Editing a nanobody against an FMN reductase-like protein

The target is an NADPH-dependent FMN reductase-like domain-containing protein from saccharomyceta.

Target sequence: MSSIVRNSGNAARKSILILSASQYLSGRPISEVVKADWVKDKARDIADKFDNVGFTVDPTNVPETLECLQKTIQGNAWDGVIFGWCTRGRVEFTVLFEKMVSVVFRQASVQPELKIMFCEGPQDLVQTTRRNFAV

Starting nanobody, numbered sequentially along its chain: QVQLQESGGGLVQPGGSLRLSCAASGSISDSYTMGWYRQAPGKQREPVAISYSDGSTFYAEPVKGRFTISRDNAQNKVYLQMNSLKPEDTAVYYCWLFDGEDGTSSWGQGTQVTVSS

The two are predicted to dock like this:
Amino acid sequence: MSSIVRNSGNAARKSILILSASQYLSGRPISEVVKADWVKDKARDIADKFDNVGFTVDPTNVPETLECLQKTIQGNAWDGVIFGWCTRGRVEFTVLFEKMVSVVFRQASVQPELKIMFCEGPQDLVQTTRRNFAV
Amino acid sequence: QVQLQESGGGLVQPGGSLRLSCAASGSISDSYTMGWYRQAPGKQREPVAISYSDGSTFYAEPVKGRFTISRDNAQNKVYLQMNSLKPEDTAVYYCWLFDGEDGTSSWGQGTQVTVSS
């Protein structure tokens, strides 16, 4: 299940899809995770250049999550995808992570400008975005 | 395939305690996560406590300091000690296992916990 955070119709703004299991692994809706990072002072100078859209990764229903991810990544002209920390920070989620990467990589073959990004830890969305875009 | 069997639910007064147990059987990999989710009537299922394969744990904010998850890896069991129970803890509690080798989830059938005077 994914959520729409902002209108993606502004051609000057970059559209970033954020993949996070926070709802299921930490009880935090992804809209809260995104908002918490992007309201910080360190984000102020670049926040108006990005539309952040959260996609809820459900490790309790992997086949449906992958199907929804495929539809979501195909349904918009994304500029970037961020893989959240929950799925890559613990070894038992490695296979889920690989399956999600495979879905995103198939789309990248037809969208070569798509930035594929990975958080280095919790609450790392702004820094991950900053290091991958010329802002 | 993995089968999960819960026990230990029931009716308890506010301030009381319960201990939930869950036994996993079947084809279980060496790397797995177990934990507890709960669902109150008309609400979405939410995580309560999770014991990750590396020994770390997660607790939902409403249960921190009151609930303790523990794990017996030799028997593939997980336990949830629930102390200082409140009416808002009333829910069906589900055992959950995520198998790290094939990236799949398994659920128990759930056990009812009711906190009421």

All structures and outcomes here are computed predictions, not laboratory measurements.

1. How does editing the binder's Glu101 to Trp, in CDR3, affect predicted affinity? The variant falls far short of its parent, the starting design, which is kept. Glu101 only grazes target Val95, and with Trp there the binder cannot be placed reliably on the target. The large ring may be hard to accommodate, but no dependable contacts confirm this.

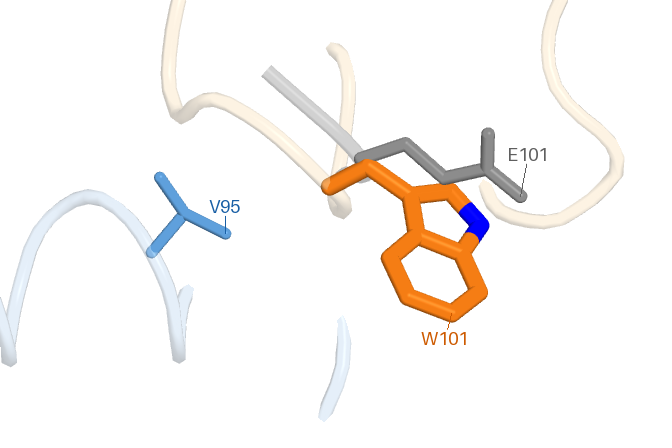
Glu101 to Trp near target Val95, with the variant laid onto the parent's pose, the old side chain gray, the new one orange and the target blue. Throughout, dashed lines are the polar contacts of just the one model drawn; the text follows the consensus of the predictions, so the two can differ.

2. What do Ser31 to Tyr in CDR1, with Phe98 to Trp and Ser105 to Tyr in CDR3, do to the modelled bound state? They greatly destabilise it, so the parent stays. Originally, Phe98 lies against target Pro59, Glu92, Phe93 and Leu96, while Ser105 hydrogen-bonds to the target's Pro59 backbone. The variant docks differently: Trp98 meets target Gln70, Tyr105 bonds to target Gln70, Gln74 and Gln107, and Tyr31 finds no lasting partner. The larger side chains may not fit the original site together.

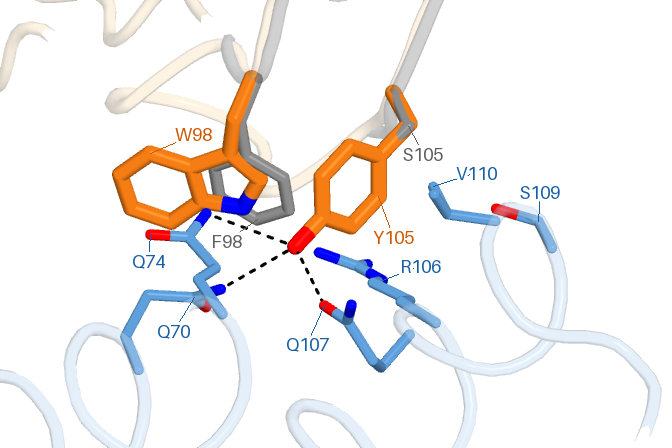
Ser105 to Tyr and Phe98 to Trp near target Gln70, Gln74, Arg106 and Gln107, with the parent laid onto the variant's pose.

3. Would you expect Tyr32 to Arg and Thr33 to Ile in CDR1, with Glu101 to Asp, to loosen the binder's hold? No, the predicted hold is much tighter, and this variant becomes the parent. Ile33 gives up threonine's hydrogen bond to target Glu92 but rests against both that residue and Phe93. Binder residue 32 still has no stable contact, and Asp101 still just brushes target Val95. Nonpolar packing by Ile33 is a plausible cause, though the edits are not separated and neighbouring contacts also shift.

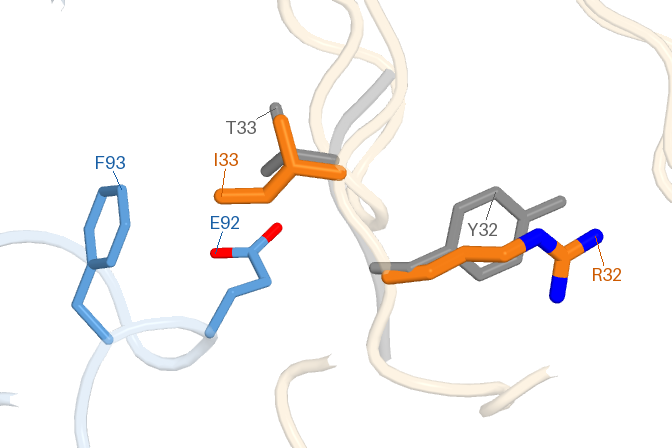
Thr33 to Ile and Tyr32 to Arg, with target Glu92 and Phe93.

4. How is predicted binding affected by Ile33 to Asn, Tyr52 to Phe in CDR2 and Asp102 to Thr in CDR3? Very negatively, and the edits are dropped. In the parent, Ile33 covers target Glu92 and Phe93, Tyr52 leans on target Arg90 and Glu92, and the Asp102 backbone bonds to target Lys99. All three positions disengage, and the binder's Ser53 loses its backbone bond to Glu92. Polar Asn may suit this patch poorly, but the blame cannot be assigned to one edit.

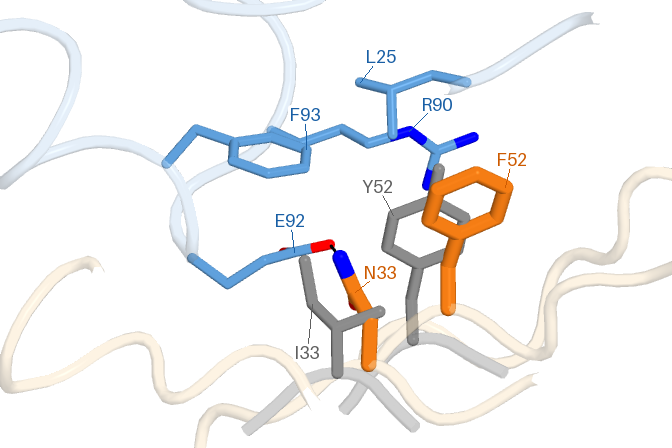
Tyr52 to Phe and Ile33 to Asn, with target Leu25, Arg90, Glu92 and Phe93.

5. How does Phe58 to Tyr, in CDR2, compare with the parent in predicted affinity? It matches closely, and the parent is retained. Phe58 touches target Leu25 and Ser26, whereas Tyr58 stays on Ser26 and hydrogen-bonds to its backbone but leaves Leu25. The new bond may simply offset the lost packing.

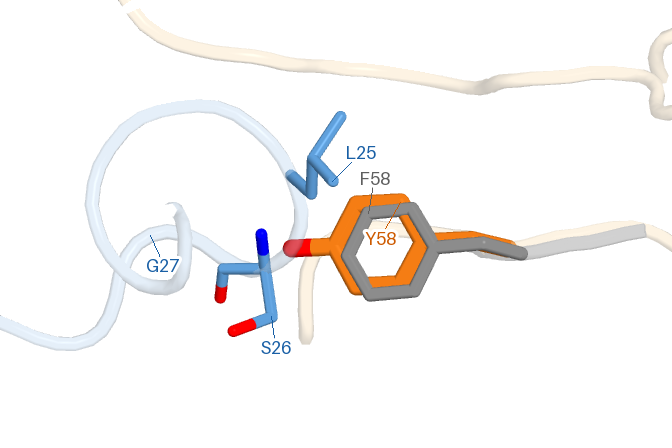
Phe58 to Tyr beside target Leu25, Ser26 and Gly27.

6. How would you characterise the impact of Trp96 to Phe, in CDR3, on the bound state? The modelled complex is strongly destabilised, so Trp stays. Its double ring spans target Pro59 and Thr60, while Phe reaches only Thr60. The binder's Ser105 gains a hydrogen bond to the Thr60 backbone, which apparently cannot replace the broader ring's coverage.

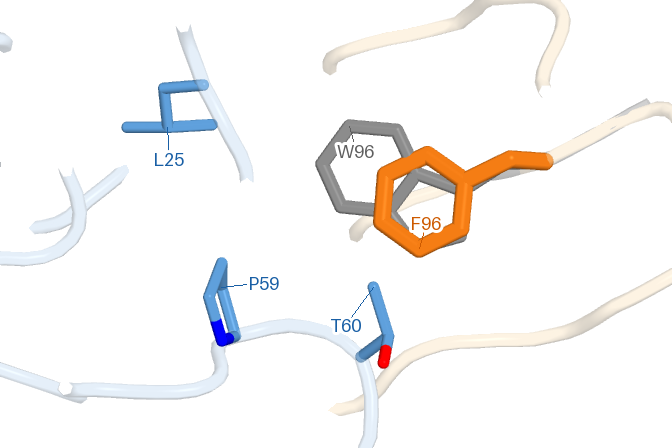
Trp96 to Phe beside target Leu25, Pro59 and Thr60.

7. Would Ser31 to Leu loosen the binder's hold? No, it is predicted to tighten it, and Leu31 is carried forward. Serine scarcely reaches target Glu92, whereas leucine settles against both Val91 and Glu92. This lone edit earns the credit, probably because a longer nonpolar side chain buries more of that target loop.

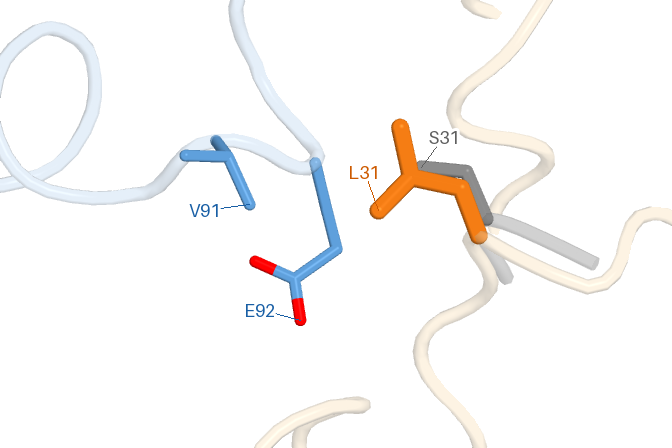
Ser31 to Leu beside target Val91 and Glu92.

8. How does predicted binding respond to Tyr52 to Val and Asp54 to Phe in CDR2, with Gly100 to Ala in CDR3? It suffers badly, and the parent stands. Tyr52 had lain against target Arg90 and Glu92, Asp54 had formed a salt bridge with Arg90, and Gly100 had skimmed target Glu92 and Val95. No trustworthy arrangement emerges for the variant. Removing both a ring and a negative charge beside Arg90 could be responsible, though neither is tested alone.

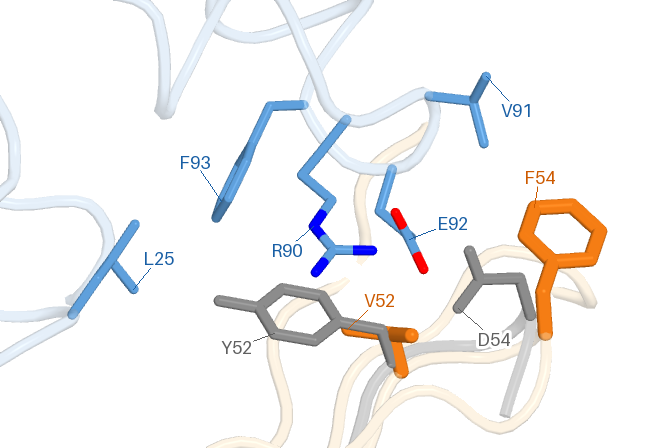
Tyr52 to Val and Asp54 to Phe, laid onto the parent's pose near target Leu25, Arg90, Glu92 and Phe93.

9. Where does Ser56 to Gln, in CDR2, leave predicted affinity relative to the parent? About level, so Ser is kept. Either side chain hydrogen-bonds to target Arg90, which may explain the tie. Meanwhile the binder's Asp54 comes near the similarly charged target Glu92, and its Leu31 slips off target Val91, with little net effect.

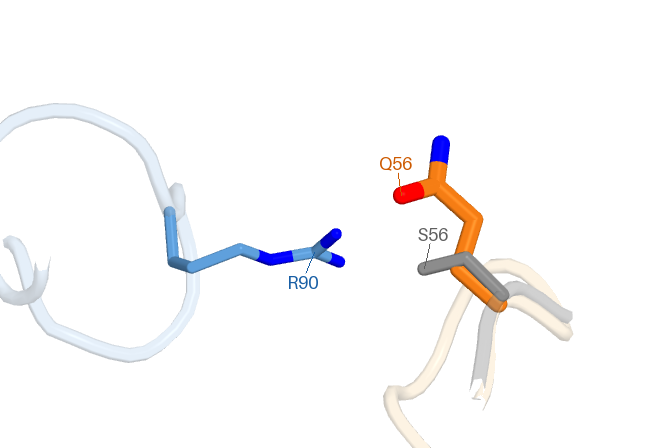
Ser56 to Gln beside target Arg90.

10. What impact do Leu31 to Ile, Tyr52 to Phe and Phe58 to Tyr have on the modelled bound state? Its stability is essentially unaltered, and the parent remains. Ile31 keeps leucine's partners, Phe52 adds target Leu25 and Phe93 to Arg90 and Glu92, and Tyr58 trades target Ser26 for Cys86. Losses elsewhere, including Asp102's bond to target Lys99, may balance the gains. Tyr52's hydroxyl seems dispensable here, so Phe52 alone is unlikely to explain trial 4.

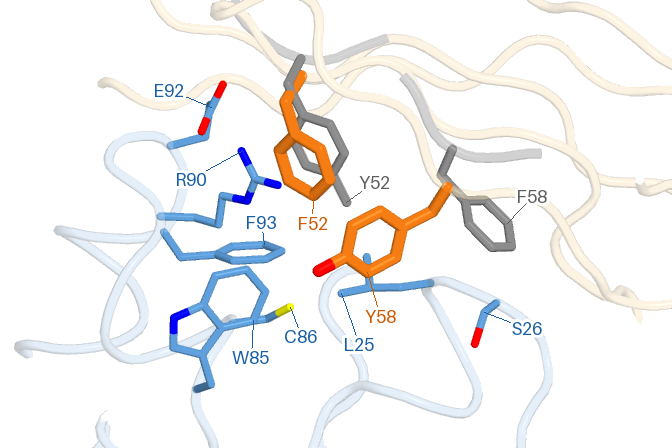
Tyr52 to Phe and Phe58 to Tyr among target Leu25, Ser26, Cys86, Arg90, Glu92 and Phe93.

11. Would you expect Leu31 to Tyr, Arg32 to Val and Phe98 to Ile to weaken the binder's grip? Yes, the computed grip is far weaker, and none is kept. Tyr31 preserves contact with target Val91 and Glu92, and residue 32 remains marginal. Ile98 still meets target Pro59 and Phe93 but misses Leu96, while the binder's Pro47 leaves target Tyr24 and its Asp102 releases target Lys99. Losing the flat ring at 98 is a reasonable but unproven suspect.

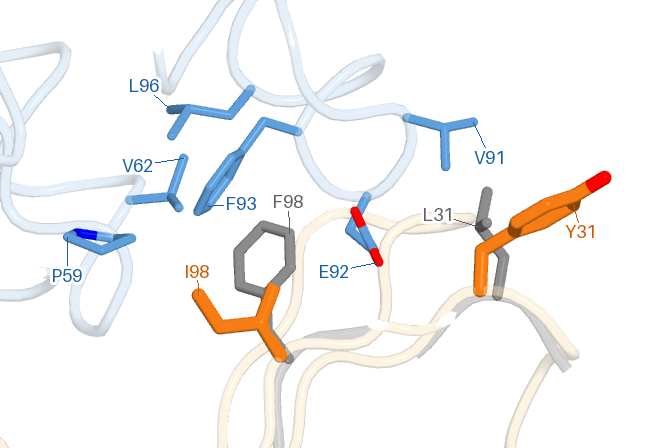
Phe98 to Ile and Leu31 to Tyr, with target Pro59, Val91, Glu92, Phe93 and Leu96.

12. How is predicted binding affected by Gly100 to Ile? Negatively, so Gly stays. Glycine makes only glancing contact with target Glu92 and Val95. Isoleucine presses against Glu92, but the binder's Leu31 loses its own contact there. The added bulk may compete with Leu31, or restrict a loop that benefits from glycine's flexibility.

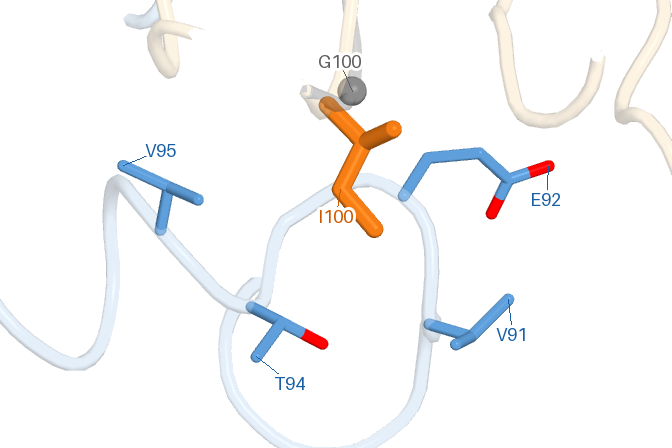
Gly100 to Ile near target Val91, Glu92, Thr94 and Val95.

13. How does a variant with Ile33 to Asn, Ser53 to Arg in CDR2 and Asp101 to Glu compare in predicted affinity? It falls well below the parent, a large loss, and is set aside. Ser53 bonds to target Glu92 through both backbone and side chain, whereas Arg53 hardly reaches it despite the opposite charge. Asn33 gains a bond to Glu92 but abandons target Phe93, and residue 101 stays peripheral. The changes at 33 and 53 could both contribute.

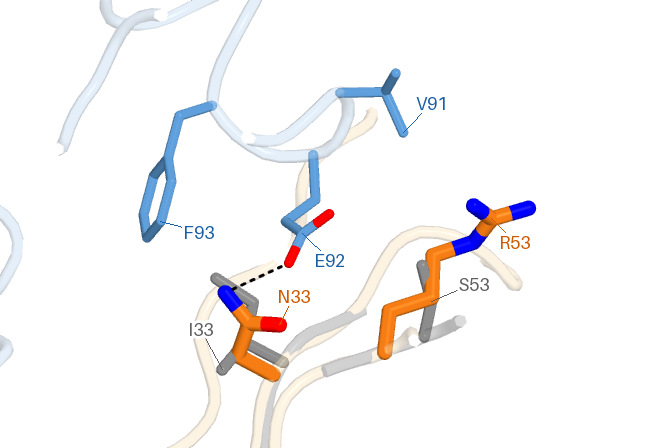
Ile33 to Asn and Ser53 to Arg, with target Val91, Glu92 and Phe93.

14. What happens to the modelled bound state with Leu31 to Asn, Ile50 to Val in CDR2 and Ser53 to Arg? It is severely destabilised, leaving the parent in place. Asn31 keeps target Glu92 but loses Val91, and the shorter Val50 withdraws almost entirely from target Leu25. Arg53 retains the backbone bond to Glu92 but lacks serine's side-chain bond. These losses may add up, though their shares are unknown.

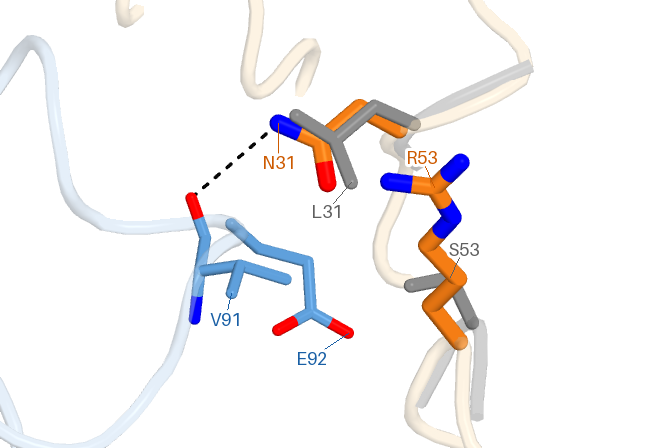
Ser53 to Arg and Leu31 to Asn, with target Val91 and Glu92.

15. Would Phe58 to Leu, with Asp102 to Thr and Gly103 to Ala in CDR3, loosen the binder's hold? No, the predicted hold tightens, and all three are adopted. Leu58 keeps the contacts with target Leu25 and Ser26. Where Gly103 merely brushes target Val62 and Val95, Ala103 nestles against Val95 and Leu96. Thr102 forgoes the backbone bond to target Lys99, and the binder's Phe98 leaves Leu96. Alanine's methyl group on this nonpolar helix surface may outweigh those losses, but its effect is not isolated.

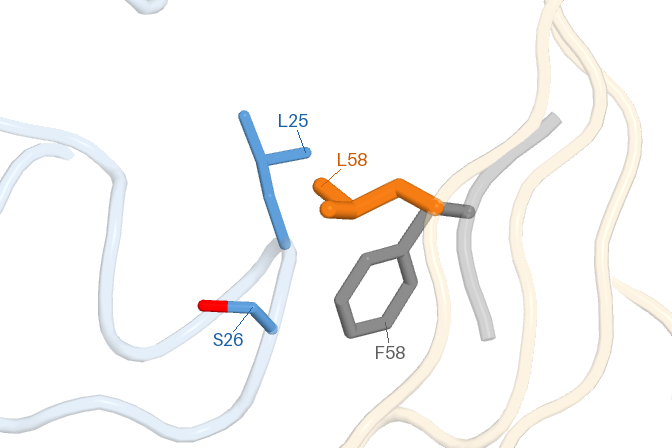
Phe58 to Leu beside target Leu25 and Ser26.

The best design comes from trial 15 and is predicted to bind far better than the start, with a confidently modelled interface. It carries Leu31, Arg32, Ile33, Leu58, Asp101, Thr102 and Ala103.

Final sequence: QVQLQESGGGLVQPGGSLRLSCAASGSISDLRIMGWYRQAPGKQREPVAISYSDGSTLYAEPVKGRFTISRDNAQNKVYLQMNSLKPEDTAVYYCWLFDGDTATSSWGQGTQVTVSS

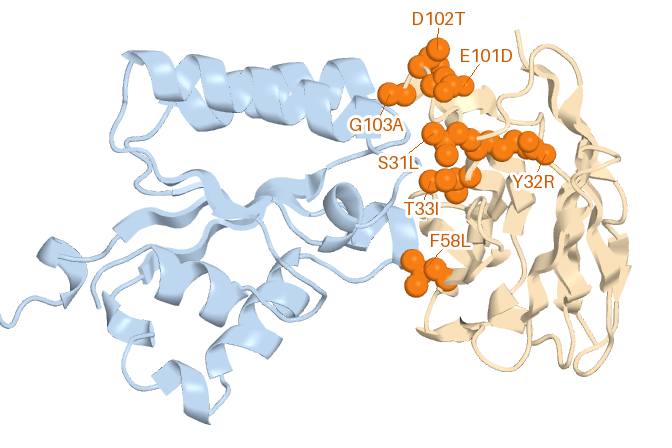
The whole final complex, with the target pale blue, the binder pale orange and the side chains that differ from the start as orange spheres.

The predictions favor a binder that surrounds the target loop from Arg90 to Phe93 with both nonpolar and polar partners. On the binder, that means Leu or Ile at 31, probably Ile at 33, and an aromatic ring at 52. It also means a small Ser53 bonding to target Glu92, with acidic Asp54 and a hydrogen-bonding residue at 56 facing target Arg90.

At target Pro59 and Thr60, they favor the binder's broad Trp96, supported by Phe98, Ser105 and framework Tyr37 and Trp107. Binder Pro47 and Leu58 cover the target stretch from Tyr24 to Gly27, with Phe or Tyr also tolerated at 58, while Ala103 offers a small nonpolar surface to target Val95 and Leu96.

Single edits argue against shrinking the binder's Trp96 or putting bulky residues at 100 and 101. Combined edits warn, less conclusively, against Asn at 31 or 33, Arg at 53, replacing Phe98, and stripping the ring and charge from 52 and 54. Overall, the predictions favor modest added nonpolar packing that preserves the bonds from Ser53 to the target loop, and an extra hydrogen bond does not by itself ensure a gain.